The target is the large ribosomal subunit protein uL23 from Herpetosiphon aurantiacus.

Target sequence: MNAHDIIIRPVITEKNTALMEEGKYTFEVAQEANKPMIKAAVQQIFNVNVKAVNTMNVKGKLKVRRTRNGQQSGYSRSWKKAIVTLAPGERIEIFEDL

Starting nanobody, numbered sequentially along the chain: QVQLQESGGGLVQAGGSLRLSCAASGQTSSLKSMGWFRQAPGKEREFVALITLRKGNAYYADSVQGRFTISRDNAETTVYLQMNSLKPEDTAVYYCAASREVWLRRTEDVDYWGQGTQVTVSS

This is the structural model for those sequences.
């Protein structure tokens, strides 16, 4: 499983901007990825040193909308979230391209 | 709506170079990244390179790192892929891709595709 299969996408939101000031960067990662795999992948892709990795599952949310045919509902997909803490002074520049 | 127009594909001998261009037109102010994917016969479309449009940060697939360089022209919303040290394994249809998000790594990330340009590298 290569680094680009482990790191699916960066998660870039205004809420995550405060985390970035603490050296913390948020990613969607493969469901089967563990913390050592995520650490290695981030270090490889972004050429940075990683101090810590925290993972959590983000559950899908019920979404409801009205259409001409009545009420439609469904769930957004679940995904695995990783918050990666970088060594002091390091940053991942793609998060600054907002 | 955004339209992507590729150019620069062709036939080249192994070890040679080509430069691909992709010009974006239409509502390009919504774009945050552009890049290149490629598809060899019998294989799935795969990521080659991306560049972010505001700061110009570039990222590459491992297979092309050090040989290919993606760049952009700030004035025209045009991106280039300089392909050096070409190998027969680089033979593919190359597709320009654009996204309203900065990360452009998977086909699911792509909002707009070009028509593709053939690159053939002979041994």
């Amino acid at each position: 499983m290569n680094a680009h299969d482990i790191i699916i996408r960066p998660v870039i939101t205004e809420k995550n901007t405060a985390l970035m000031e603490e050296g913390k960067y948020t990613f969607e990662v493969a469901q089967e990825a563990n913390k050592p795999m995520i650490k290695a992948a981030v270090q490889q892709i972004f050429n940075v040193n990683v101090k810590a990795v925290n993972t959590m599952n983000v559950k899908g949310k019920l979404k409801v909308r009205r259409t001409r045919n009545g009420q439609q509902s469904g769930y957004s997909r679940s995904w695995k979230k990783a918050i990666v803490t970088l060594a002091p002074g390091e940053r991942i520049e793609i998060f600054e391209d907002l | 709506q955004v339209q992507l127009q590729e150019s620069g594909g062709g036939l080249v001998q192994a070890g040679g170079s080509l430069r691909l261009s992709c010009a974006a037109s239409g509502q390009t102010s919504s774009l945050k990244s552009m890049g290149w994917f490629r598809q060899a016969p019998g294989k799935e479309r795969e990521f080659v390179a991306l560049i972010t449009l505001r700061k110009g940060n570039a990222y590459y697939a491992d297979s092309v790192q050090g040989r290919f360089t993606i760049s952009r022209d700030n004035a025209e919303t045009t991106v280039y892929l300089q392909m050096n040290s070409l190998k027969p394994e680089d033979t593919a249809v190359y597709y320009c891709a654009a996204s309203r998000e900065v990360w452009l790594r998977r086909t699911e990330d792509v909002d707009y595709w070009g028509q593709g340009t053939q690159v053939t590298v002979s041994s």

All structures and binding changes here are computer predictions, not laboratory measurements.

## Mutant 1

What happens when the binder has isoleucine in place of Thr52, threonine in place of Arg54, leucine in place of Val102 and glutamate in place of Arg106?

Result: The swaps are expected to reduce affinity sharply, and no reliable pose emerges. In the starting design, the current lead, CDR2 residues Thr52 and Arg54 hydrogen-bond to the target's Asp97 and Glu96 backbone, respectively. Isoleucine cannot replace Thr52's bond, which may outweigh any relief from removing CDR3's Arg106 from beside the target's like-charged Arg9.

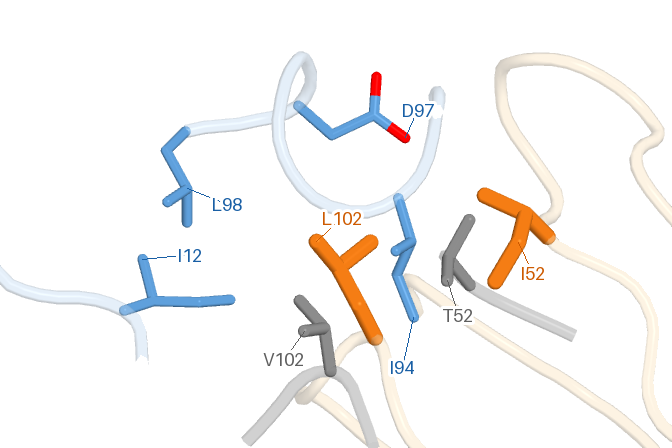
Leucine for Val102 and isoleucine for Thr52, with old side chains gray, new ones orange, and target Ile94, Asp97 and Leu98 blue. These views use one predicted model apiece and draw its polar contacts as dashes; the description keeps to bonds found in a majority of the models.

## Mutant 2

How does the binder fare with asparagine in place of both Thr52 and Gly56, arginine in place of Trp103 and histidine in place of Arg105?

Result: The modelled interface deteriorates badly, leaving the binder's placement uncertain. In the lead, CDR3's Trp103 lies against the target's Arg9, Pro10, Phe46 and Ile94, while Arg105 hydrogen-bonds to target His4. Arginine at 103 would bring charge to a largely nonpolar patch, one possible cause among several.

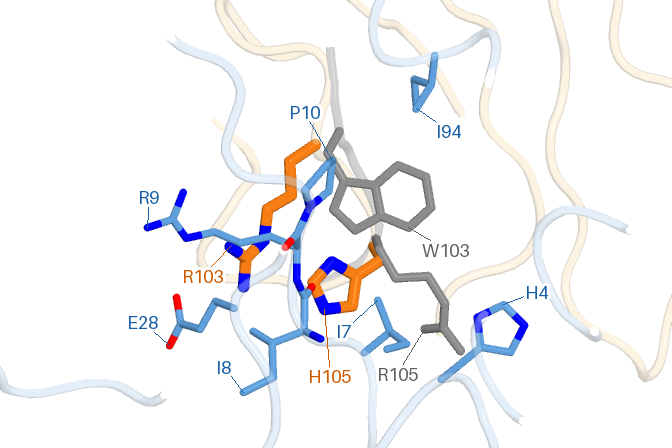
Arginine for Trp103 and histidine for Arg105, overlaid on the lead's pose near target His4, Arg9 and Pro10.

## Mutant 3

What about glutamate in place of Thr52, glycine in place of Lys55, threonine in place of Gly56 and arginine in place of Asn57, all in CDR2?

Result: This is expected to hurt greatly, and no dependable complex is predicted. The lead's Lys55 forms a salt bridge with target Glu96, while Thr52 and Asn57 hydrogen-bond to target Asp97. Removing the lysine and setting glutamate beside these acids could both contribute.

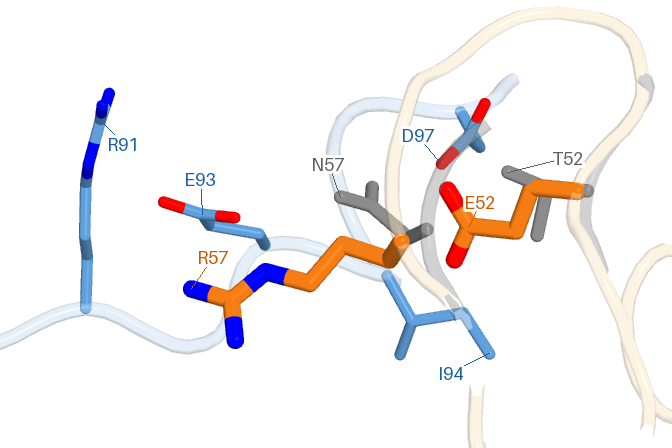
Arginine for Asn57 and glutamate for Thr52, overlaid on the lead's pose near target Glu93 and Asp97.

## Mutant 4

What does asparagine in place of Trp103 do alone?

Result: It is expected to reduce affinity steeply, with no trustworthy pose. Besides covering nonpolar surface, the tryptophan donates a hydrogen bond to the backbone of target Ile8. Asparagine is probably too small and polar to fill that space.

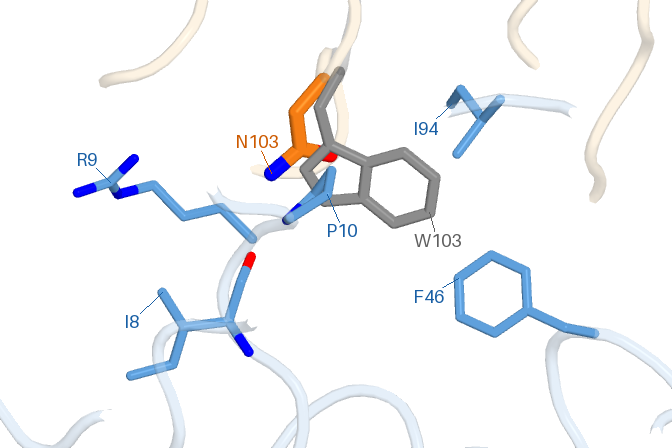
Asparagine for Trp103, overlaid on the lead's pose near target Ile8, Pro10, Phe46 and Ile94.

## Mutant 5

How do tyrosine in place of Trp103 and histidine in place of Arg105 work together?

Result: The modelled interface deteriorates severely, and the docking is unresolved. Tyrosine keeps an aromatic ring but lacks the indole nitrogen that bonds to target Ile8, and histidine has less reach than the arginine that meets target His4. Either difference might matter here.

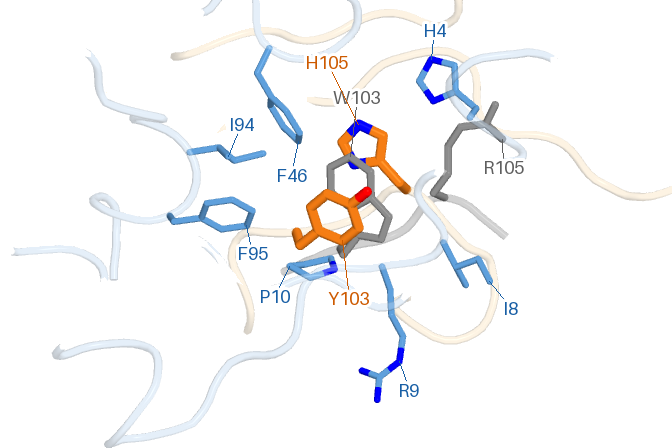
Tyrosine for Trp103 and histidine for Arg105, near target His4, Ile8, Pro10 and Phe46.

## Mutant 6

What follows from asparagine in place of Thr52 and isoleucine in place of Arg106?

Result: The pair is expected to hurt considerably, and the pose becomes unreliable. Thr52 fits against the target's Ile94 and Asp97, and asparagine may not reproduce its hydrogen-bond geometry. Removing the positive charge near target Arg9 again brings no rescue.

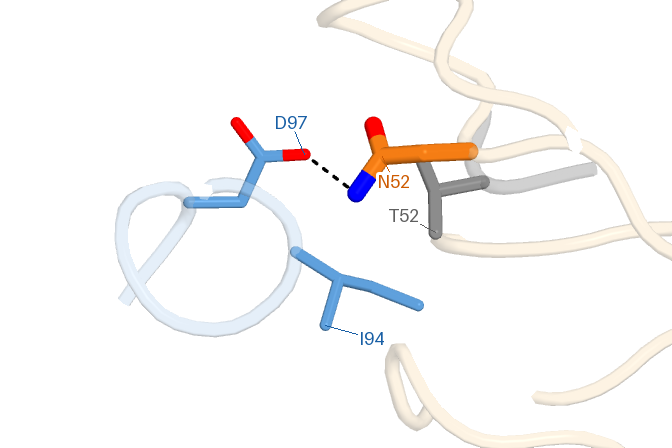
Asparagine for Thr52, beside target Ile94 and Asp97.

## Mutant 7

What happens with histidine in place of Lys55, tyrosine in place of Trp103, histidine in place of Arg105 and glutamine in place of Asp109?

Result: The combination is expected to enhance affinity and becomes the current lead. His55 gives up the salt bridge to target Glu96 but adds a hydrogen bond to Asp97. Tyr103 bonds to the target's His4 and nestles among its Ile7, Pro10, Ile45, Phe46 and Ile94. His105 bonds to the target backbone at His4 and Ile7, and Gln109 at Ile8.

Elsewhere, the binder's Phe47 and Tyr60 reach target His4, its Glu101 pairs with target Arg9, and its Arg54 loses its hold. The same swaps at 103 and 105 fared poorly in mutant 5, so they appear to need His55, Gln109 or both.

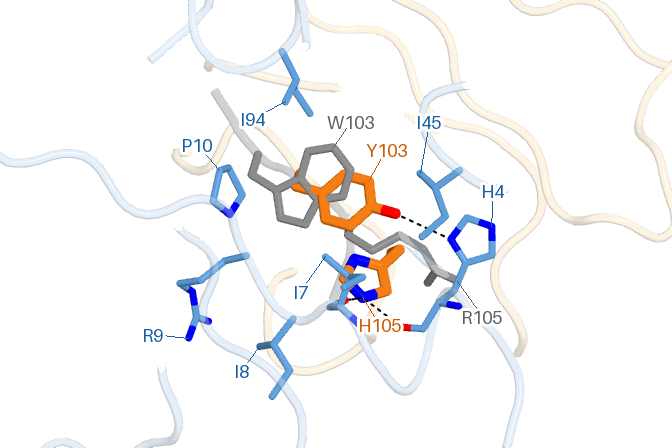
Tyrosine for Trp103 and histidine for Arg105, near target His4, Ile7, Ile8 and Ile94.

## Mutant 8

What is the effect of arginine in place of Asn57?

Result: The modelled interface improves, and this mutant takes over as the current lead. Asparagine offered a hydrogen bond to target Asp97, whereas arginine forms salt bridges with the target's Glu93, Glu96 and Asp97. Its long, positive side chain seems well matched to this acidic cluster, a benefit not apparent amid the other swaps of mutant 3.

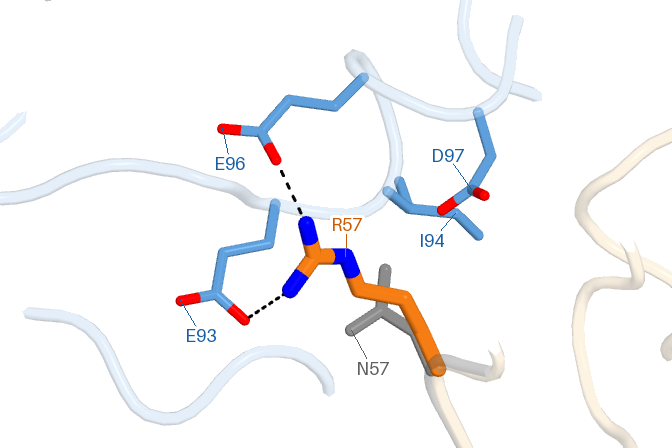
Arginine for Asn57, among target Glu93, Glu96 and Asp97.

## Mutant 9

How does the lead respond to methionine in place of His55 and aspartate in place of Arg106?

Result: A large drop in affinity is expected, and no convincing pose is found. Methionine cannot supply His55's side-chain hydrogen bond to target Asp97. Arg106 now rests against target Ile8, a contact that a short, charged aspartate would probably lose.

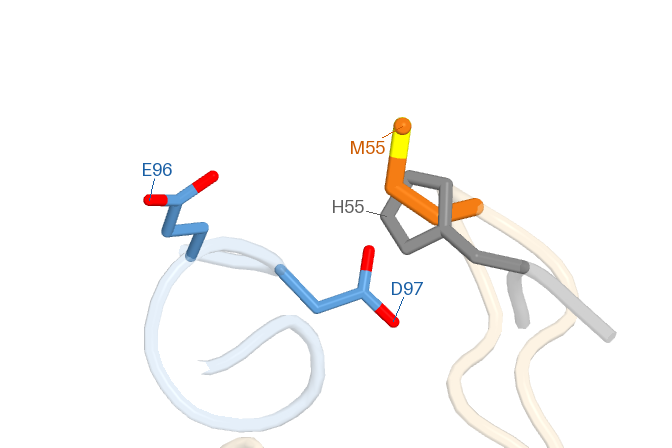
Methionine for His55, beside target Glu96 and Asp97.

## Mutant 10

What comes of isoleucine in place of Thr52, asparagine in place of His55, phenylalanine in place of Val102 and tryptophan in place of Tyr103?

Result: These swaps are expected to hurt badly, and the binder has no settled position. The lead's Thr52 and His55 both bond to target Asp97, while Val102 sits against the target's Ile94, Asp97 and Leu98. Lost bonds or crowding by the larger rings could be responsible.

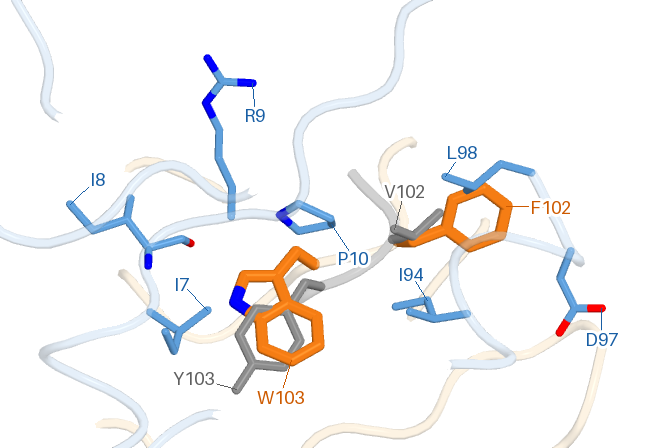
Tryptophan for Tyr103 and phenylalanine for Val102, near target Pro10, Ile94 and Leu98.

## Mutant 11

What changes with glutamine in place of Tyr103?

Result: The modelled interface deteriorates drastically, yielding no credible pose. Glutamine can form hydrogen bonds, but has no ring to lay against the target's Ile7, Pro10, Ile45 and Ile94. Together with mutant 4, this suggests that position 103 needs aromatic bulk.

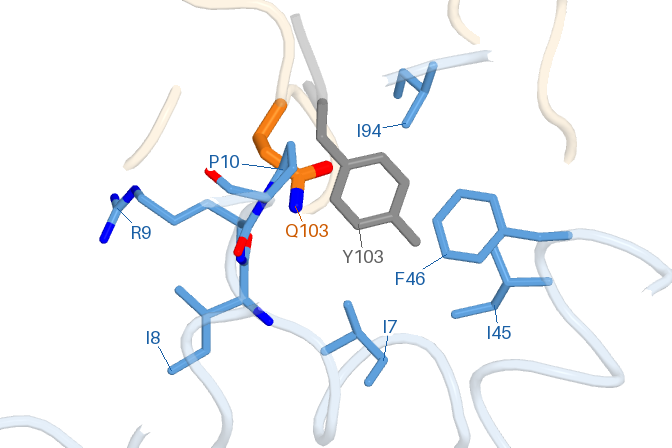
Glutamine for Tyr103, overlaid on the lead's pose near target Ile7, Pro10, Ile45 and Ile94.

## Mutant 12

What about arginine in place of Lys32, tyrosine in place of Arg54, and glycine in place of both Arg57 and Val102?

Result: The set is expected to reduce affinity greatly, and the predicted docking is unreliable. Lys32, in CDR1, and Arg54 only graze the target. The glycines are likelier causes, since they remove Arg57's salt bridges and Val102's nonpolar contact.

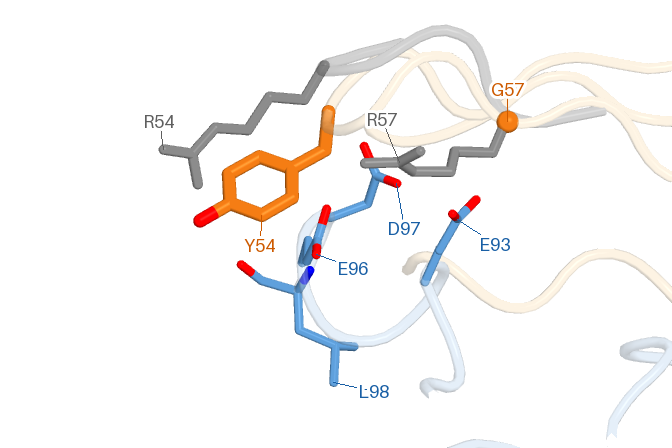
Glycine for Arg57 and tyrosine for Arg54, overlaid on the lead's pose near target Glu93, Glu96 and Asp97.

## Mutant 13

How do aspartate in place of Val102 and tryptophan in place of Tyr103 affect the lead?

Result: They are expected to hurt severely, with no clear binding position. Aspartate would put negative charge beside the target's Asp97 and its nonpolar Ile94 and Leu98. Tryptophan served in the starting design but lacks tyrosine's hydroxyl for bonding to target His4; its share of the loss is unknown.

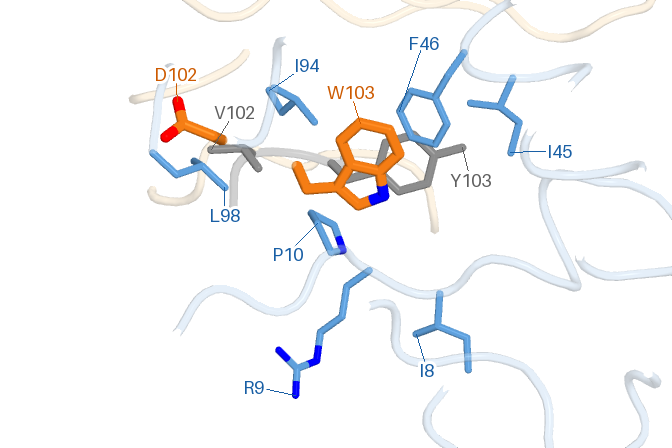
Tryptophan for Tyr103 and aspartate for Val102, near target Pro10, Ile94 and Leu98.

## Mutant 14

What does phenylalanine in place of Arg54 do?

Result: This swap is expected to reduce affinity. Arginine merely skims the target's Glu96, Asp97 and Leu98, and phenylalanine only brushes Asp97, so direct contacts explain little. Longer-range attraction between arginine and the acids may be what is lost.

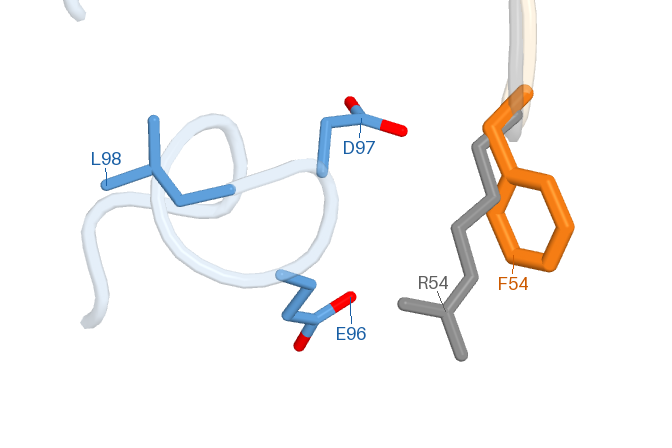
Phenylalanine for Arg54, near target Glu96, Asp97 and Leu98.

## Mutant 15

What is the effect of glutamate in place of Arg57?

Result: The modelled interface deteriorates sharply, and no firm pose remains. Glutamate cannot form arginine's salt bridges and is probably repelled by the target's Glu93, Glu96 and Asp97. This supports reading the gain in mutant 8 as a matter of complementary charge.

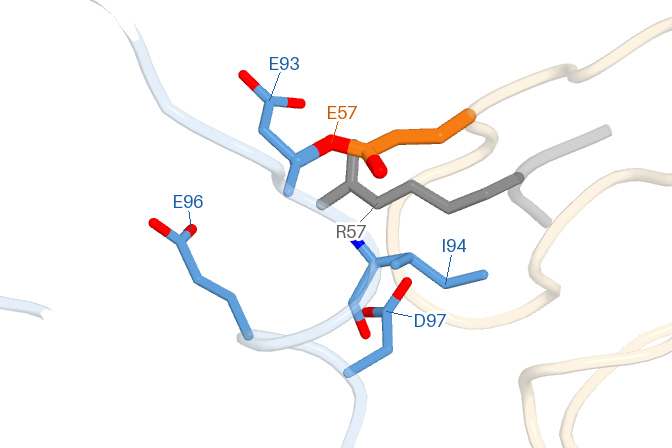
Glutamate for Arg57, near target Glu93, Glu96 and Asp97.

## Mutant 16

What happens with lysine in place of Arg57, isoleucine in place of Tyr59, serine in place of Val102 and glycine in place of Arg106?

Result: Affinity is expected to fall a long way, and the binder's orientation is uncertain. Lysine keeps the charge, but the other swaps shrink side chains that touch nonpolar target residues, including CDR2's Tyr59 against Phe46 and Ile94. Lysine itself therefore cannot be judged.

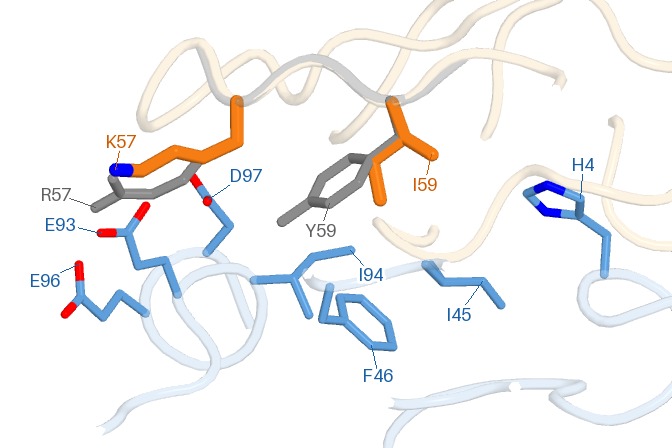
Lysine for Arg57 and isoleucine for Tyr59, overlaid on the lead's pose near target Phe46, Glu93 and Ile94.

## Mutant 17

How do proline in place of Leu104 and methionine in place of Gln109, both in CDR3, play out?

Result: The pair is expected to enhance affinity greatly and becomes the current lead. Met109 trades glutamine's hydrogen bond to the backbone of target Ile8 for packing against that residue, and Tyr103 gains packing against the target's His4 and Ile8. Neither leucine nor proline at 104 makes lasting contact, though proline may stiffen the loop. The two contributions cannot be separated.

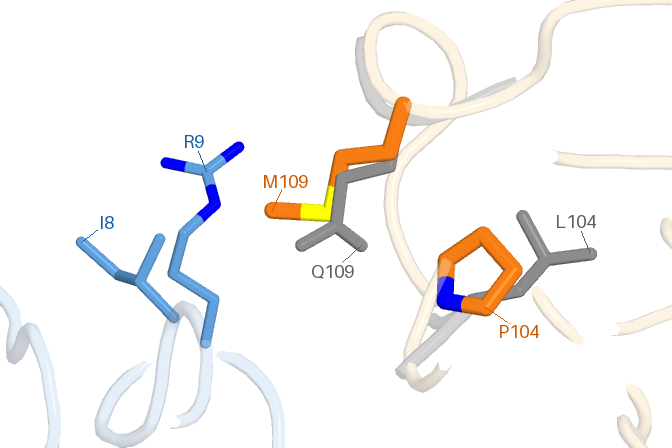
Methionine for Gln109 and proline for Leu104, near target Ile8 and Arg9.

## Mutant 18

What follows from phenylalanine in place of His55 and tyrosine in place of Arg57?

Result: The modelled interface deteriorates substantially. Both rings still touch the target: Phe55 keeps the backbone hydrogen bond to Asp97, and Tyr57 bonds to Glu96. However, His55's side-chain bond and Arg57's salt bridges are gone, suggesting that packing cannot replace them on this acidic surface.

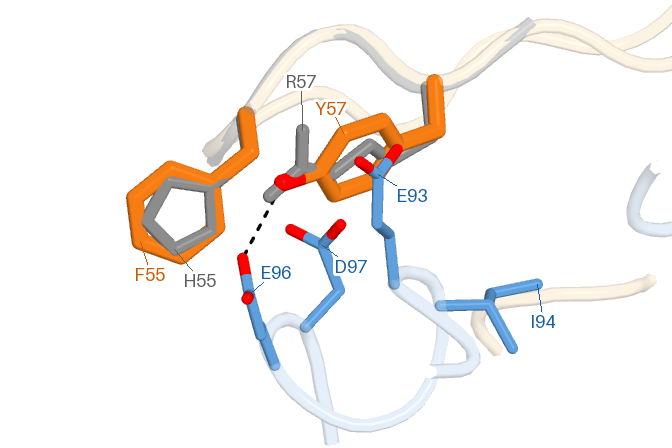
Tyrosine for Arg57 and phenylalanine for His55, near target Glu93, Glu96 and Asp97.

## Mutant 19

How does the lead fare with methionine in place of Lys32, glycine in place of His55, arginine in place of Tyr59 and asparagine in place of Arg106?

Result: The swaps are expected to hurt greatly, and no pose can be trusted. The lead's Tyr59 covers the target's Ile45, Phe46 and Ile94, an unlikely home for arginine's charge. Also at risk are His55's bond to target Asp97 and Arg106's bond to the backbone of target Asp5.

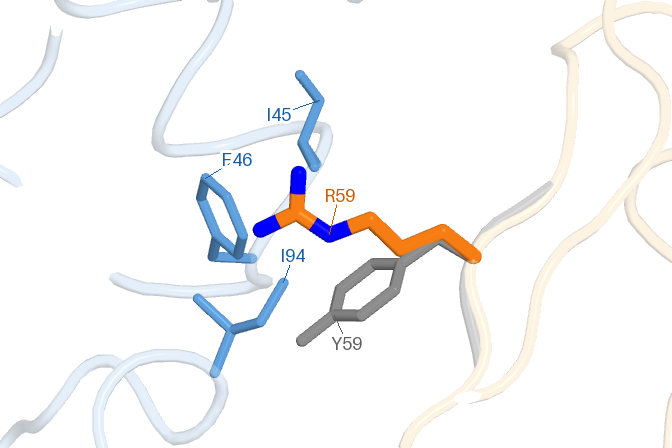
Arginine for Tyr59, overlaid on the lead's pose near target Ile45, Phe46 and Ile94.

## What the predictions favor

The best design is mutant 17, which carries forward His55, Arg57, Tyr103, Pro104, His105 and Met109. Its interface is modelled with confidence, and its expected affinity is far above that of the starting design.

Final sequence: QVQLQESGGGLVQAGGSLRLSCAASGQTSSLKSMGWFRQAPGKEREFVALITLRHGRAYYADSVQGRFTISRDNAETTVYLQMNSLKPEDTAVYYCAASREVYPHRTEMVDYWGQGTQVTVSS

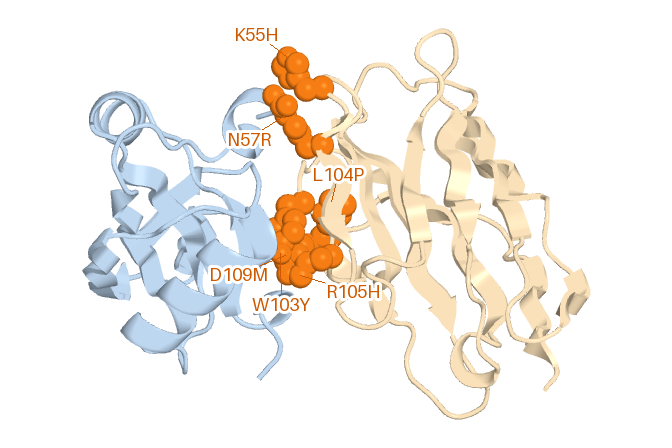
The final complex, with the target pale blue, the binder pale orange and side chains that differ from the start as orange spheres.

At the target's acidic Glu93, Glu96 and Asp97, the predictions favor positive charge and hydrogen-bond donors from CDR2. Arginine at binder position 57 has the clearest support, accompanied by Thr52, His55 and the more distant Arg54.

Against the nonpolar surface formed by the target's Ile7, Pro10, Ile45, Phe46 and Ile94, they favor aromatic rings at binder positions 59 and 103, with a compact valine at 102. Along the target's stretch from His4 to Arg9, the binder's Tyr103, His105 and Arg106 supply hydrogen bonds, Met109 covers Ile8, and Glu101 pairs with Arg9. Several of these residues arrived in groups, so they are best kept together, along with Pro104.

The predictions argue against an acid at binder position 57, a polar amide at 103, and trading the charged or hydrogen-bonding side chains of CDR2 for aromatic bulk.